# Nanobody substitutions against a bacterial FkbM methyltransferase domain

The target is a bacterial methyltransferase FkbM domain-containing protein.

Target sequence: MTLIDYLSLDVEGHELNVLKGIDFNNVRINVLTIENNPPSNNIYGDDSIRTLMFENNFILWGRTIGLDDIFVFLNNI

Starting nanobody (VHH), numbered sequentially along the chain: QVQLQESGGGLVQAGGSLRLSCAASGSISGIDALTWYRQAPGKQREWVATMERDGILYYASSVEGRFTLSRDNAKNTVYLQMNSLKPEDTAVYYCNLAWDLRQYWGQGTQVTVSS

In silico complex, binder last:
């Protein structure tokens, strides 16, 4: 089990593919920020990055000024 | 200190509908997220649906199109409308409230879908 307190992911539009490569069963990340610039009309909840993170027990905490999503691991659930 | 109470579970035939409620002891207008999880016997807990702070709704692929989140701020309650139920939806359903870096859990409500 690898523990990472904080990870910032900004790979120029390749974020989803990088996330798919993470083995969340062997890597615990407490806080993760991900560059994610969804269209303003993404009100239907079809964001693949957010959905993948929810499936891995993260909550969307908020967004940075630079339009990154902030995810926090839903520890102690 | 927030308390959550689930209700609305029960026994229903396949193809039927149920509406689950997650009632909070305080205002839900300022929450970070409200999430439904479910756990079937012998299985790990599974994410079902999330309502995030801005009201955007997310659903697991296994329930998308069949389950719908809504809320009533006056009653401090979030609802999960479950339509076209299948036997594989049988589980204890839990609501989780994330607020101010804290998590709150309900006790769960049993949903049983008979074939």
């Amino acid at each position: 089990m690898t523990l990472i307190d904080y990870l910032s992911l900004d790979v120029e539009g390749h974020e989803l593919n990088v996330l798919k490569g993470i083995d969340f069963n062997n890597v615990r990340i407490n806080v993760l920020t991900i560059e994610n610039n969804p269209p303003s009309n993404n009100i239907y909840g079809d964001d693949s990055i957010r959905t993948l993170m929810f499936e891995n027990n993260f909550i969307l905490w908020g967004r940075t000024i630079g339009l990154d999503d902030i995810f926090v691991f839903l520890n102690n659930i | 200190q927030v308390q959550l109470q689930e209700s609305g579970g029960g026994l229903v035939q396949a193809g039927g509908s149920l509406r689950l409620s997650c009632a909070a002891s305080g205002s839900i207008s300022g929450i970070d997220a409200l999430t439904w999880y479910r756990q079937a016997p012998g299985k790990q807990r599974e994410w079902v649906a999330t309502m995030e702070r801005d009201g955007i709704l997310y659903y697991a692929s296994s329930v998308e199109g069949r389950f719908t989140l809504s809320r009533d701020n006056a009653k401090n309650t979030v609802y999960l409308q479950m339509n076209s139920l299948k036997p594989e939806d049988t589980a204890v359903y839990y609501c989780n409230l994330a607020w101010d870096l804290r998590q709150y859990w309900g006790q769960g409500t049993q949903v049983t879908v008979s074939s």

All structures, and all judgments of whether a change strengthens, weakens or preserves binding, are computed rather than measured.

## Trial 1: D32N

The predicted effect of D32N on binding is highly favorable. In CDR1, Asp32 only rests against the target's Trp61, whereas Asn32 also forms a hydrogen bond to that residue's backbone, probably because an amide can donate where a carboxylate cannot. The nanobody repositions, bringing its Ala98 against Trp61 and its Gln103 against the target's Ile59. This variant becomes the running best.

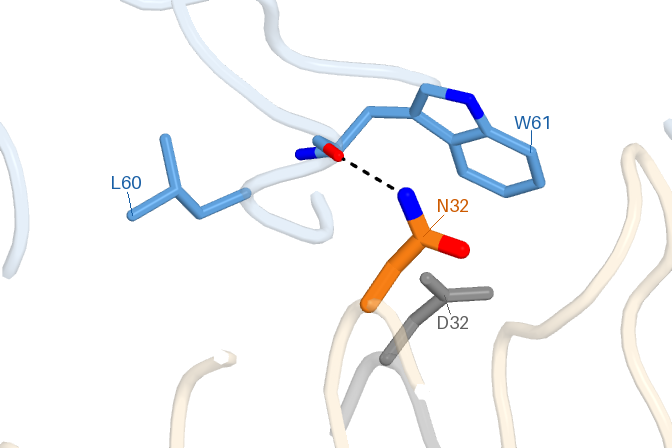
D32N beside target residues Leu60 and Trp61, with the old side chain in gray, the new one in orange and the target's residues in blue. Throughout, dashed lines are the polar contacts of just the one model drawn; the text counts only contacts that most of the models share.

## Trial 2: N32D and R102V

Predicted affinity for the N32D/R102V variant drops sharply. Back as aspartate, position 32 loses its hydrogen bond and only grazes the target's Trp61. In CDR3, Val102 gives up the faint contact Arg102 has with Trp61, and the binder moves, losing contacts with target Ile59, Leu60 and Phe73. Trial 1 makes the reversion the likelier cause, although R102V may contribute. Neither is kept.

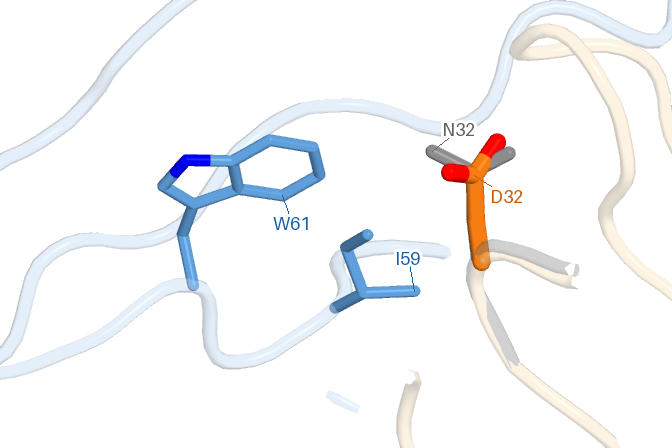
N32D near target Ile59 and Trp61, with the old binder laid onto the new pose.

## Trial 3: E52T and R102Y

Bearing E52T and R102Y, the binder is predicted to bind more strongly. Thr52 in CDR2 lies against the target's Leu60 as Glu52 does, and Tyr102 is as marginal to target Trp61 as Arg102. The visible gain is a hydrogen bond from the backbone of binder Asp100 to Trp61. An uncharged threonine may suit a leucine neighbor better, but the two effects cannot be separated. Both substitutions carry forward.

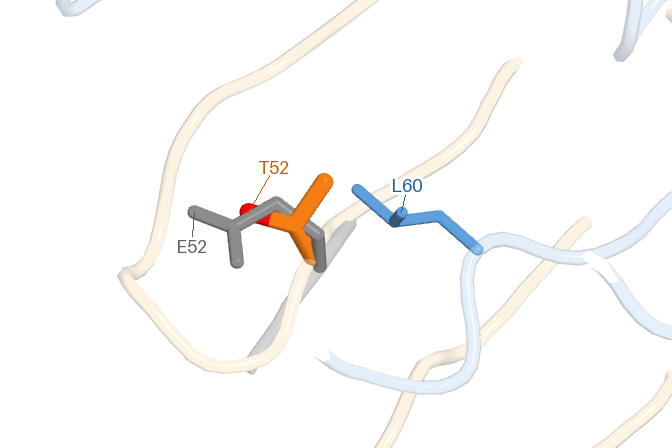
E52T next to the target's Leu60.

## Trial 4: L57P and A98Y

The binder bearing L57P and A98Y performs about like the running best in the prediction. Tyr98 in CDR3 extends alanine's contacts with target Ile59 and Trp61 to Val72 and Leu74. Pro57 in CDR2, which has no backbone NH, loses the main-chain hydrogen bond between Leu57 and target Gly45. The binder's Tyr94 and Gln103 also shed contacts, so gains and losses may cancel. The running best is unchanged.

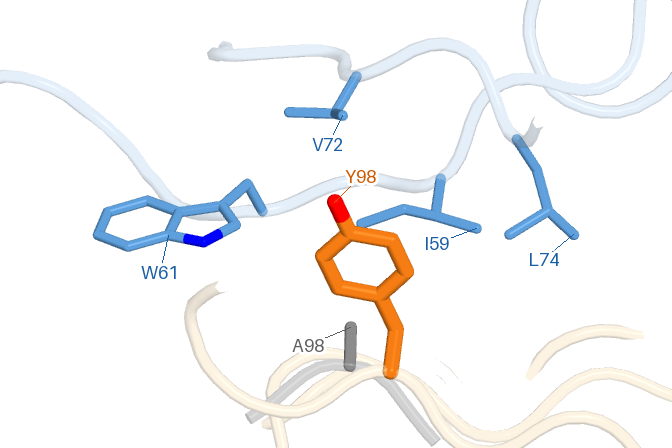
A98Y among target residues Ile59, Trp61, Val72 and Leu74.

## Trial 5: Y58R, Y59E, D100T and Y102N

With Y58R, Y59E, D100T and Y102N in place, predicted binding is far weaker than for the running best. The variant cannot be placed reliably, so only the old contacts offer clues. The binder's Tyr59 and Tyr102 touch little, and its Asp100 bonds through the backbone. Tyr58 in CDR2, however, lies against target Phe54 and hydrogen-bonds to target Arg50, where a second arginine could be repelled. The set is dropped.

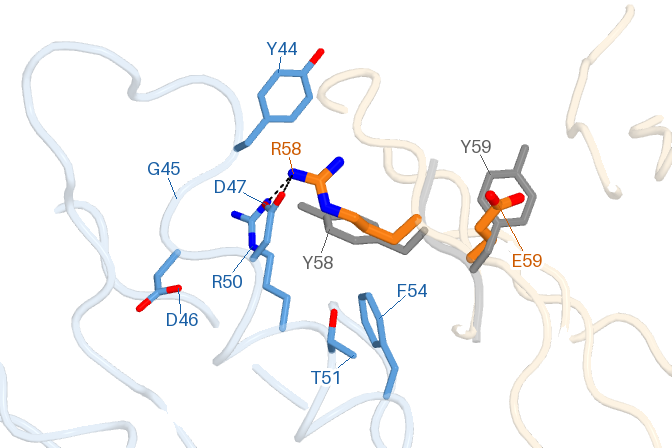
Y58R and Y59E with nearby target residues, including Asp47, Arg50, Thr51 and Phe54.

## Trial 6: I31A, I56T, L57P and A98Y

The computed effect of I31A, I56T, L57P and A98Y on binding is favorable. Tyr98 covers the target's Ile59, Trp61 and Leu74, binder Ala33 joins it at Ile59, and Pro57 again loses the bond to target Gly45. The difference from trial 4 is I31A in CDR1 and I56T in CDR2, yet neither new residue holds a steady contact. Removing exposed isoleucines may let the loops settle, but the contacts do not establish this. All four enter the running best.

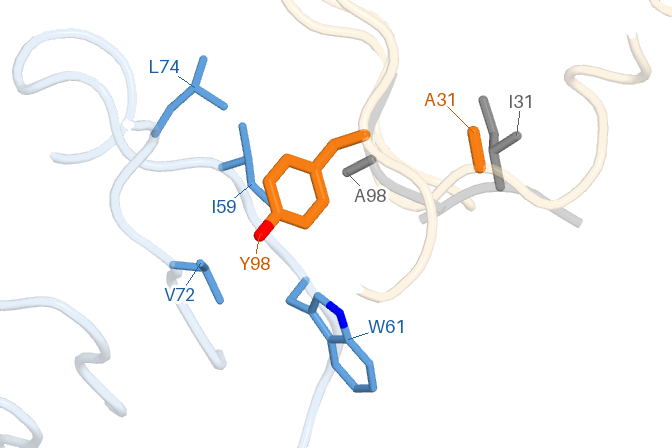
A98Y and I31A, shown with target Ile59, Trp61, Val72 and Leu74.

## Trial 7: Y58F, Y59W, N96L and D100P

Predicted affinity for the Y58F/Y59W/N96L/D100P variant falls steeply. Phe58 stays against target Arg50 and Phe54 but has no hydroxyl for the hydrogen bond. Pro100 touches target Trp61 without the backbone bond that Asp100 makes. Trp59 and Leu96 largely repeat their predecessors' contacts, while the binder's Asn32, Ala33 and Thr52 lose packing against the target's Ile59–Trp61 strand. The lost hydrogen bonds are plausible causes, and nothing is retained.

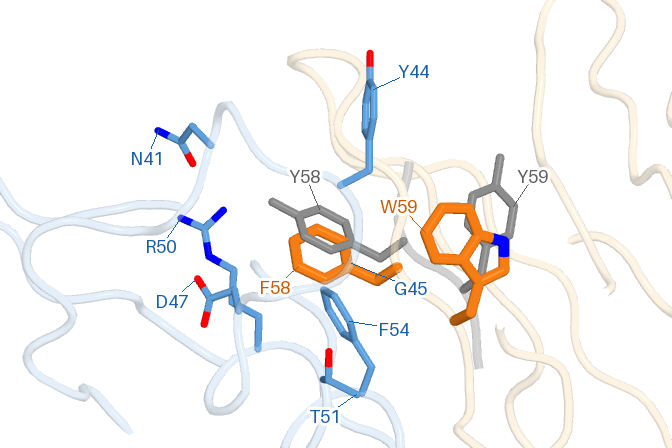
Y58F and Y59W with target residues including Asp47, Arg50, Thr51 and Phe54.

## Trial 8: N32D, Y58F, Y98L and D100Y

Bearing N32D, Y58F, Y98L and D100Y, the binder is expected to bind much less strongly. Asp32 and Phe58 forfeit the hydrogen bonds to target Trp61 and Arg50, respectively. Leu98 no longer reaches target Leu74, and the binder sits differently. Tyr100 preserves the backbone bond to Trp61, which suggests the damage lies mainly with the other three. The running best stands.

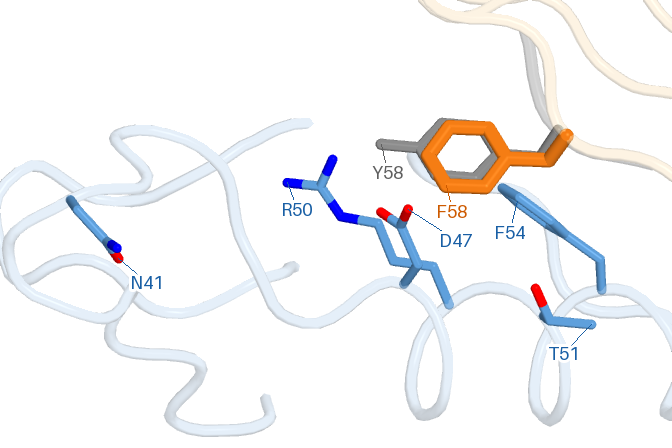
Y58F near target Asp47, Arg50, Thr51 and Phe54.

## Trial 9: N32L, A33L, Y58D and D100M

The binder bearing N32L, A33L, Y58D and D100M is predicted to underperform the running best by a wide margin. No dependable complex emerges. Leu32 cannot make asparagine's side-chain bond to target Trp61, Leu33 adds bulk beside target Ile59, and Asp58 removes the ring lying against target Phe54. Any of these, or Met100, could be responsible, and none is kept.

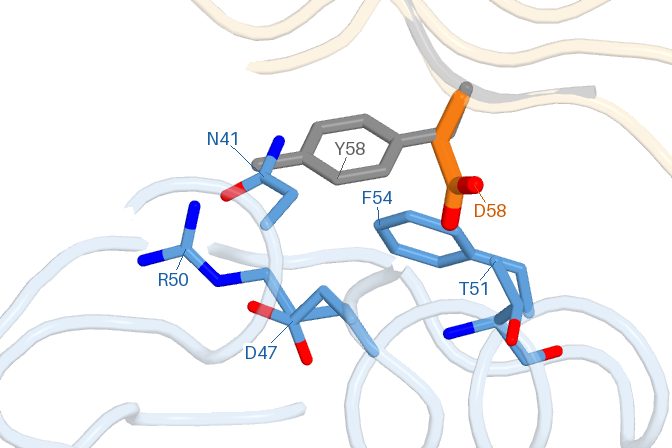
Y58D near target Arg50, Thr51 and Phe54, with the variant laid onto the earlier design's pose.

## Trial 10: Y98G

With Y98G in place, modelled binding is much weaker than for the running best. Tyrosine spans the target's Ile59, Trp61 and Leu74, while glycine merely brushes Ile59. Binder Asn96 also loses Leu74, and a new contact between binder Gln103 and target Asn75 does not compensate. This single substitution shows that position 98 matters here, probably because its ring covers a hydrophobic patch, although glycine may also loosen CDR3. Tyr98 stays.

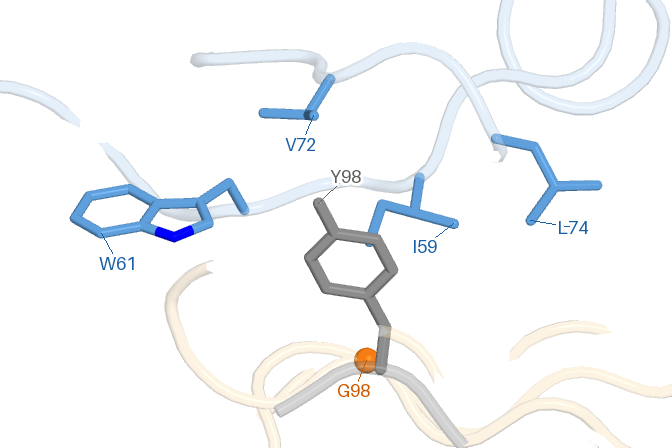
Y98G opposite target Ile59, Trp61, Val72 and Leu74.

## Trial 11: N32L, T50L, Y98P and D100N

The predicted effect of N32L, T50L, Y98P and D100N on binding is severely detrimental. Leu32 lies against target Ile59 and Trp61 without a hydrogen bond, Pro98 reaches only Ile59, and Asn100 has no persistent contact. Leu50 in CDR2 retains threonine's contact with target Phe54. The binder's Tyr37 and Trp105 pick up target Ile77, apparently too little to offset the weakened hold on Trp61. The variant is discarded.

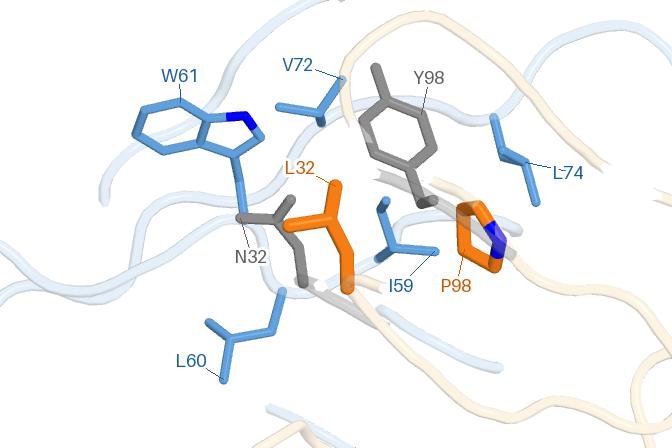
Y98P and N32L with target Ile59, Leu60, Trp61, Val72 and Leu74.

## Trial 12: Y58A

Predicted affinity for the Y58A variant goes down sharply. Tyr58 lies along the target helix at Arg50, Thr51 and Phe54 and hydrogen-bonds to Arg50, whereas alanine keeps only Phe54. No other contacts change, so the loss appears local, though ring and hydroxyl are removed together and their shares are unknown. Tyr58 is retained.

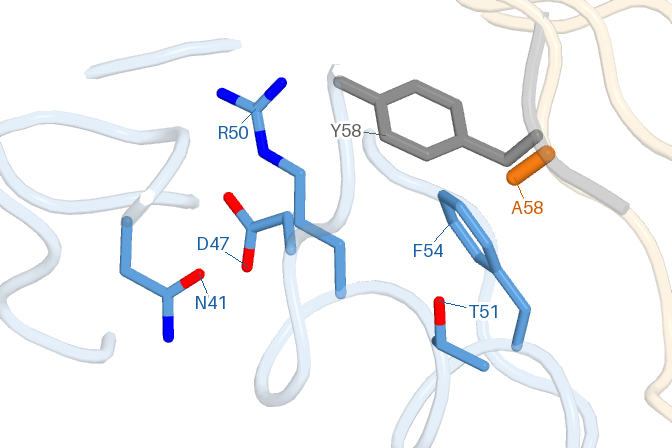
Y58A beside target Asp47, Arg50, Thr51 and Phe54.

## Trial 13: Y98A and D100N

Bearing Y98A and D100N, the binder is computed to bind far less strongly. Asn100 keeps the backbone bond to target Trp61, but Ala98 touches only target Ile59. The binder repositions, and its Asn96 leaves target Leu74. The resemblance to Y98G points to the missing ring, suggesting that this design depends on tyrosine even though earlier ones manage with alanine. Neither substitution is adopted.

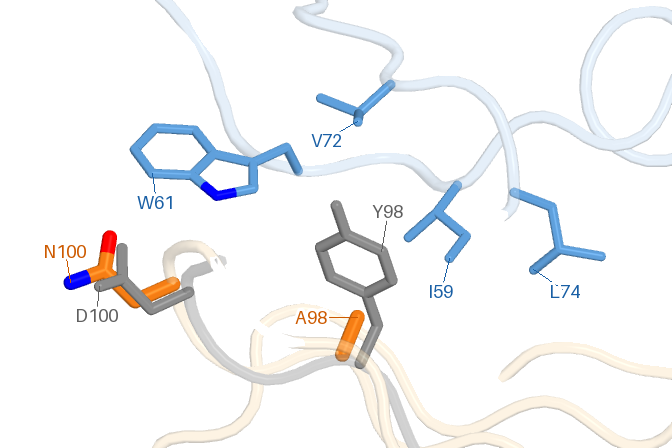
Y98A and D100N with target Ile59, Trp61, Val72 and Leu74.

## Trial 14: T52F and T56N

The binder bearing T52F and T56N underperforms the running best in the prediction. Phe52 keeps the contact with target Leu60 and extends to Gly62, while position 56 remains off the interface. The binder gains contacts with target Ile77, but its Ala33 loses target Ile59 and its Asn96 loses target Leu74. The bulkier ring may nudge the binder out of place, though T56N cannot be excluded. Both threonines stay.

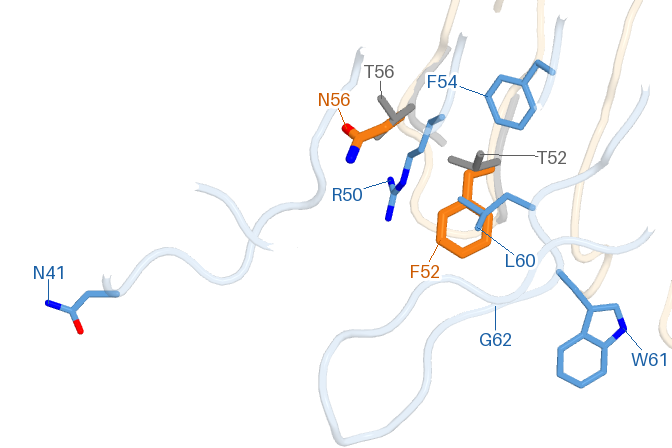
T52F and T56N with target residues including Phe54, Leu60, Trp61 and Gly62.

## Trial 15: A33I

With A33I in place, predicted binding is weaker than for the running best. Ala33 in CDR1 fits against target Ile59, but the larger isoleucine only skims the Ile59–Trp61 strand. Neighboring binder Asn32 loses both its packing and its hydrogen bond at Trp61, even as binder Arg53 gains a bond to that backbone. The branched side chain probably holds CDR1 away from the strand, and alanine is kept.

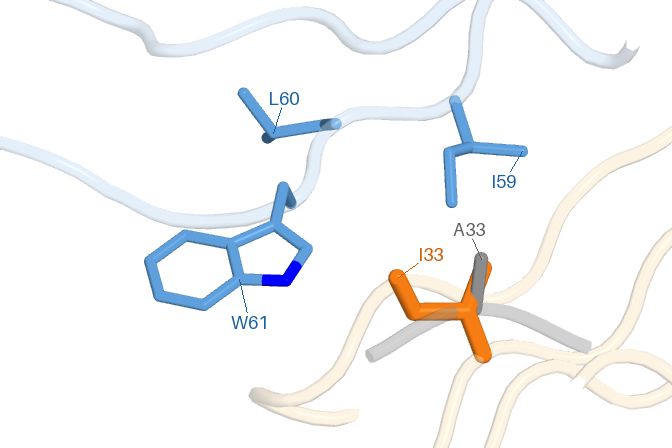
A33I alongside target Ile59, Leu60 and Trp61.

## Trial 16: T50N and Y58K

The computed effect of T50N and Y58K on binding is strongly detrimental. The modelled complex is too uncertain for new contacts to be read. The binder's Thr50 and Tyr58 both rest against target Phe54, and their more polar replacements likely suit that ring poorly. Lys58 would also bring positive charge near target Arg50. The running best is unchanged.

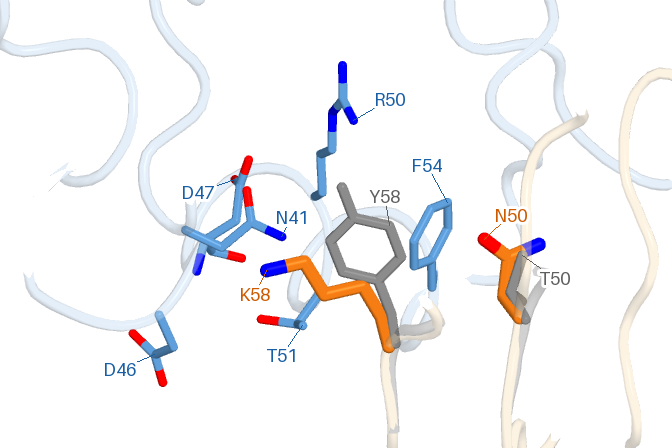
Y58K and T50N near target Arg50, Thr51 and Phe54, with the variant laid onto the earlier design's pose.

## Trial 17: Y58F and Y98N

Predicted affinity for the Y58F/Y98N variant falls markedly. Phe58 again lacks the hydrogen bond to target Arg50, and the small, polar Asn98 keeps target Ile59 but loses Trp61 and Leu74. Binder Leu101 comes against Trp61 without rescuing the result. Losing Tyr98 could account for much of the drop, so the hydroxyl's value at position 58 remains unresolved. Neither substitution is kept.

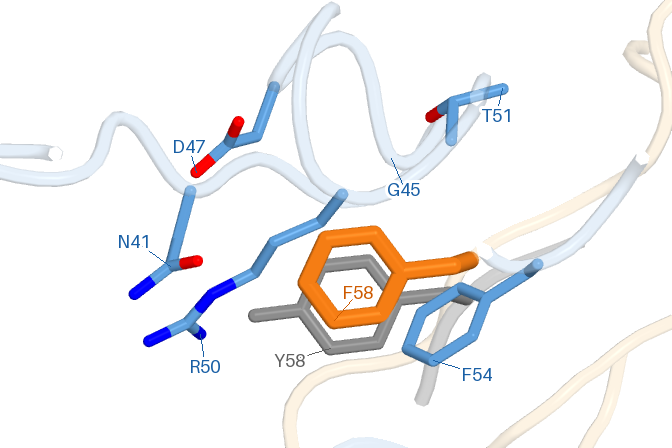
Y58F with target residues including Asp47, Arg50, Thr51 and Phe54.

## The overall best design

The best design comes from trial 6 and carries I31A, D32N, E52T, I56T, L57P, A98Y and R102Y. Its modelled interface is confident, and it is predicted to bind far better than the starting nanobody.

Final sequence: QVQLQESGGGLVQAGGSLRLSCAASGSISGANALTWYRQAPGKQREWVATMTRDGTPYYASSVEGRFTLSRDNAKNTVYLQMNSLKPEDTAVYYCNLYWDLYQYWGQGTQVTVSS

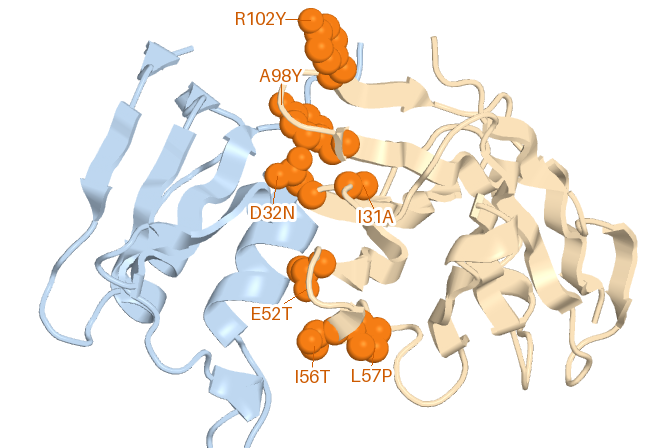
The whole final complex, with the target in pale blue, the binder in pale orange and side chains that differ from the start as orange spheres.

## What this target wants from a binder

At the target's Ile59–Trp61 strand, the predictions favor hydrogen bonds combined with hydrophobic cover. Binder Asn32 bonds to the Trp61 backbone, a small Ala33 fits beside it, and Tyr98 spans Ile59, Trp61 and Leu74. Position 100 contributes through its backbone, and compact Thr52 meets target Leu60.

At the target helix, they favor binder Tyr58, with its ring against Phe54 and a hydrogen bond to Arg50. Binder Trp47 and Thr50 also lie against this helix, while binder Tyr37, Asn96, Gln103 and Trp105 surround target Leu74. The individual importance of these supporting residues is untested.

The clearest changes to avoid are aspartate at binder position 32, isoleucine at 33, and stripping the ring from 58 or 98. The predictions also disfavor charged residues or phenylalanine at 58, leucine at 32, phenylalanine at 52 and proline at 100, though each of these appears only alongside other substitutions.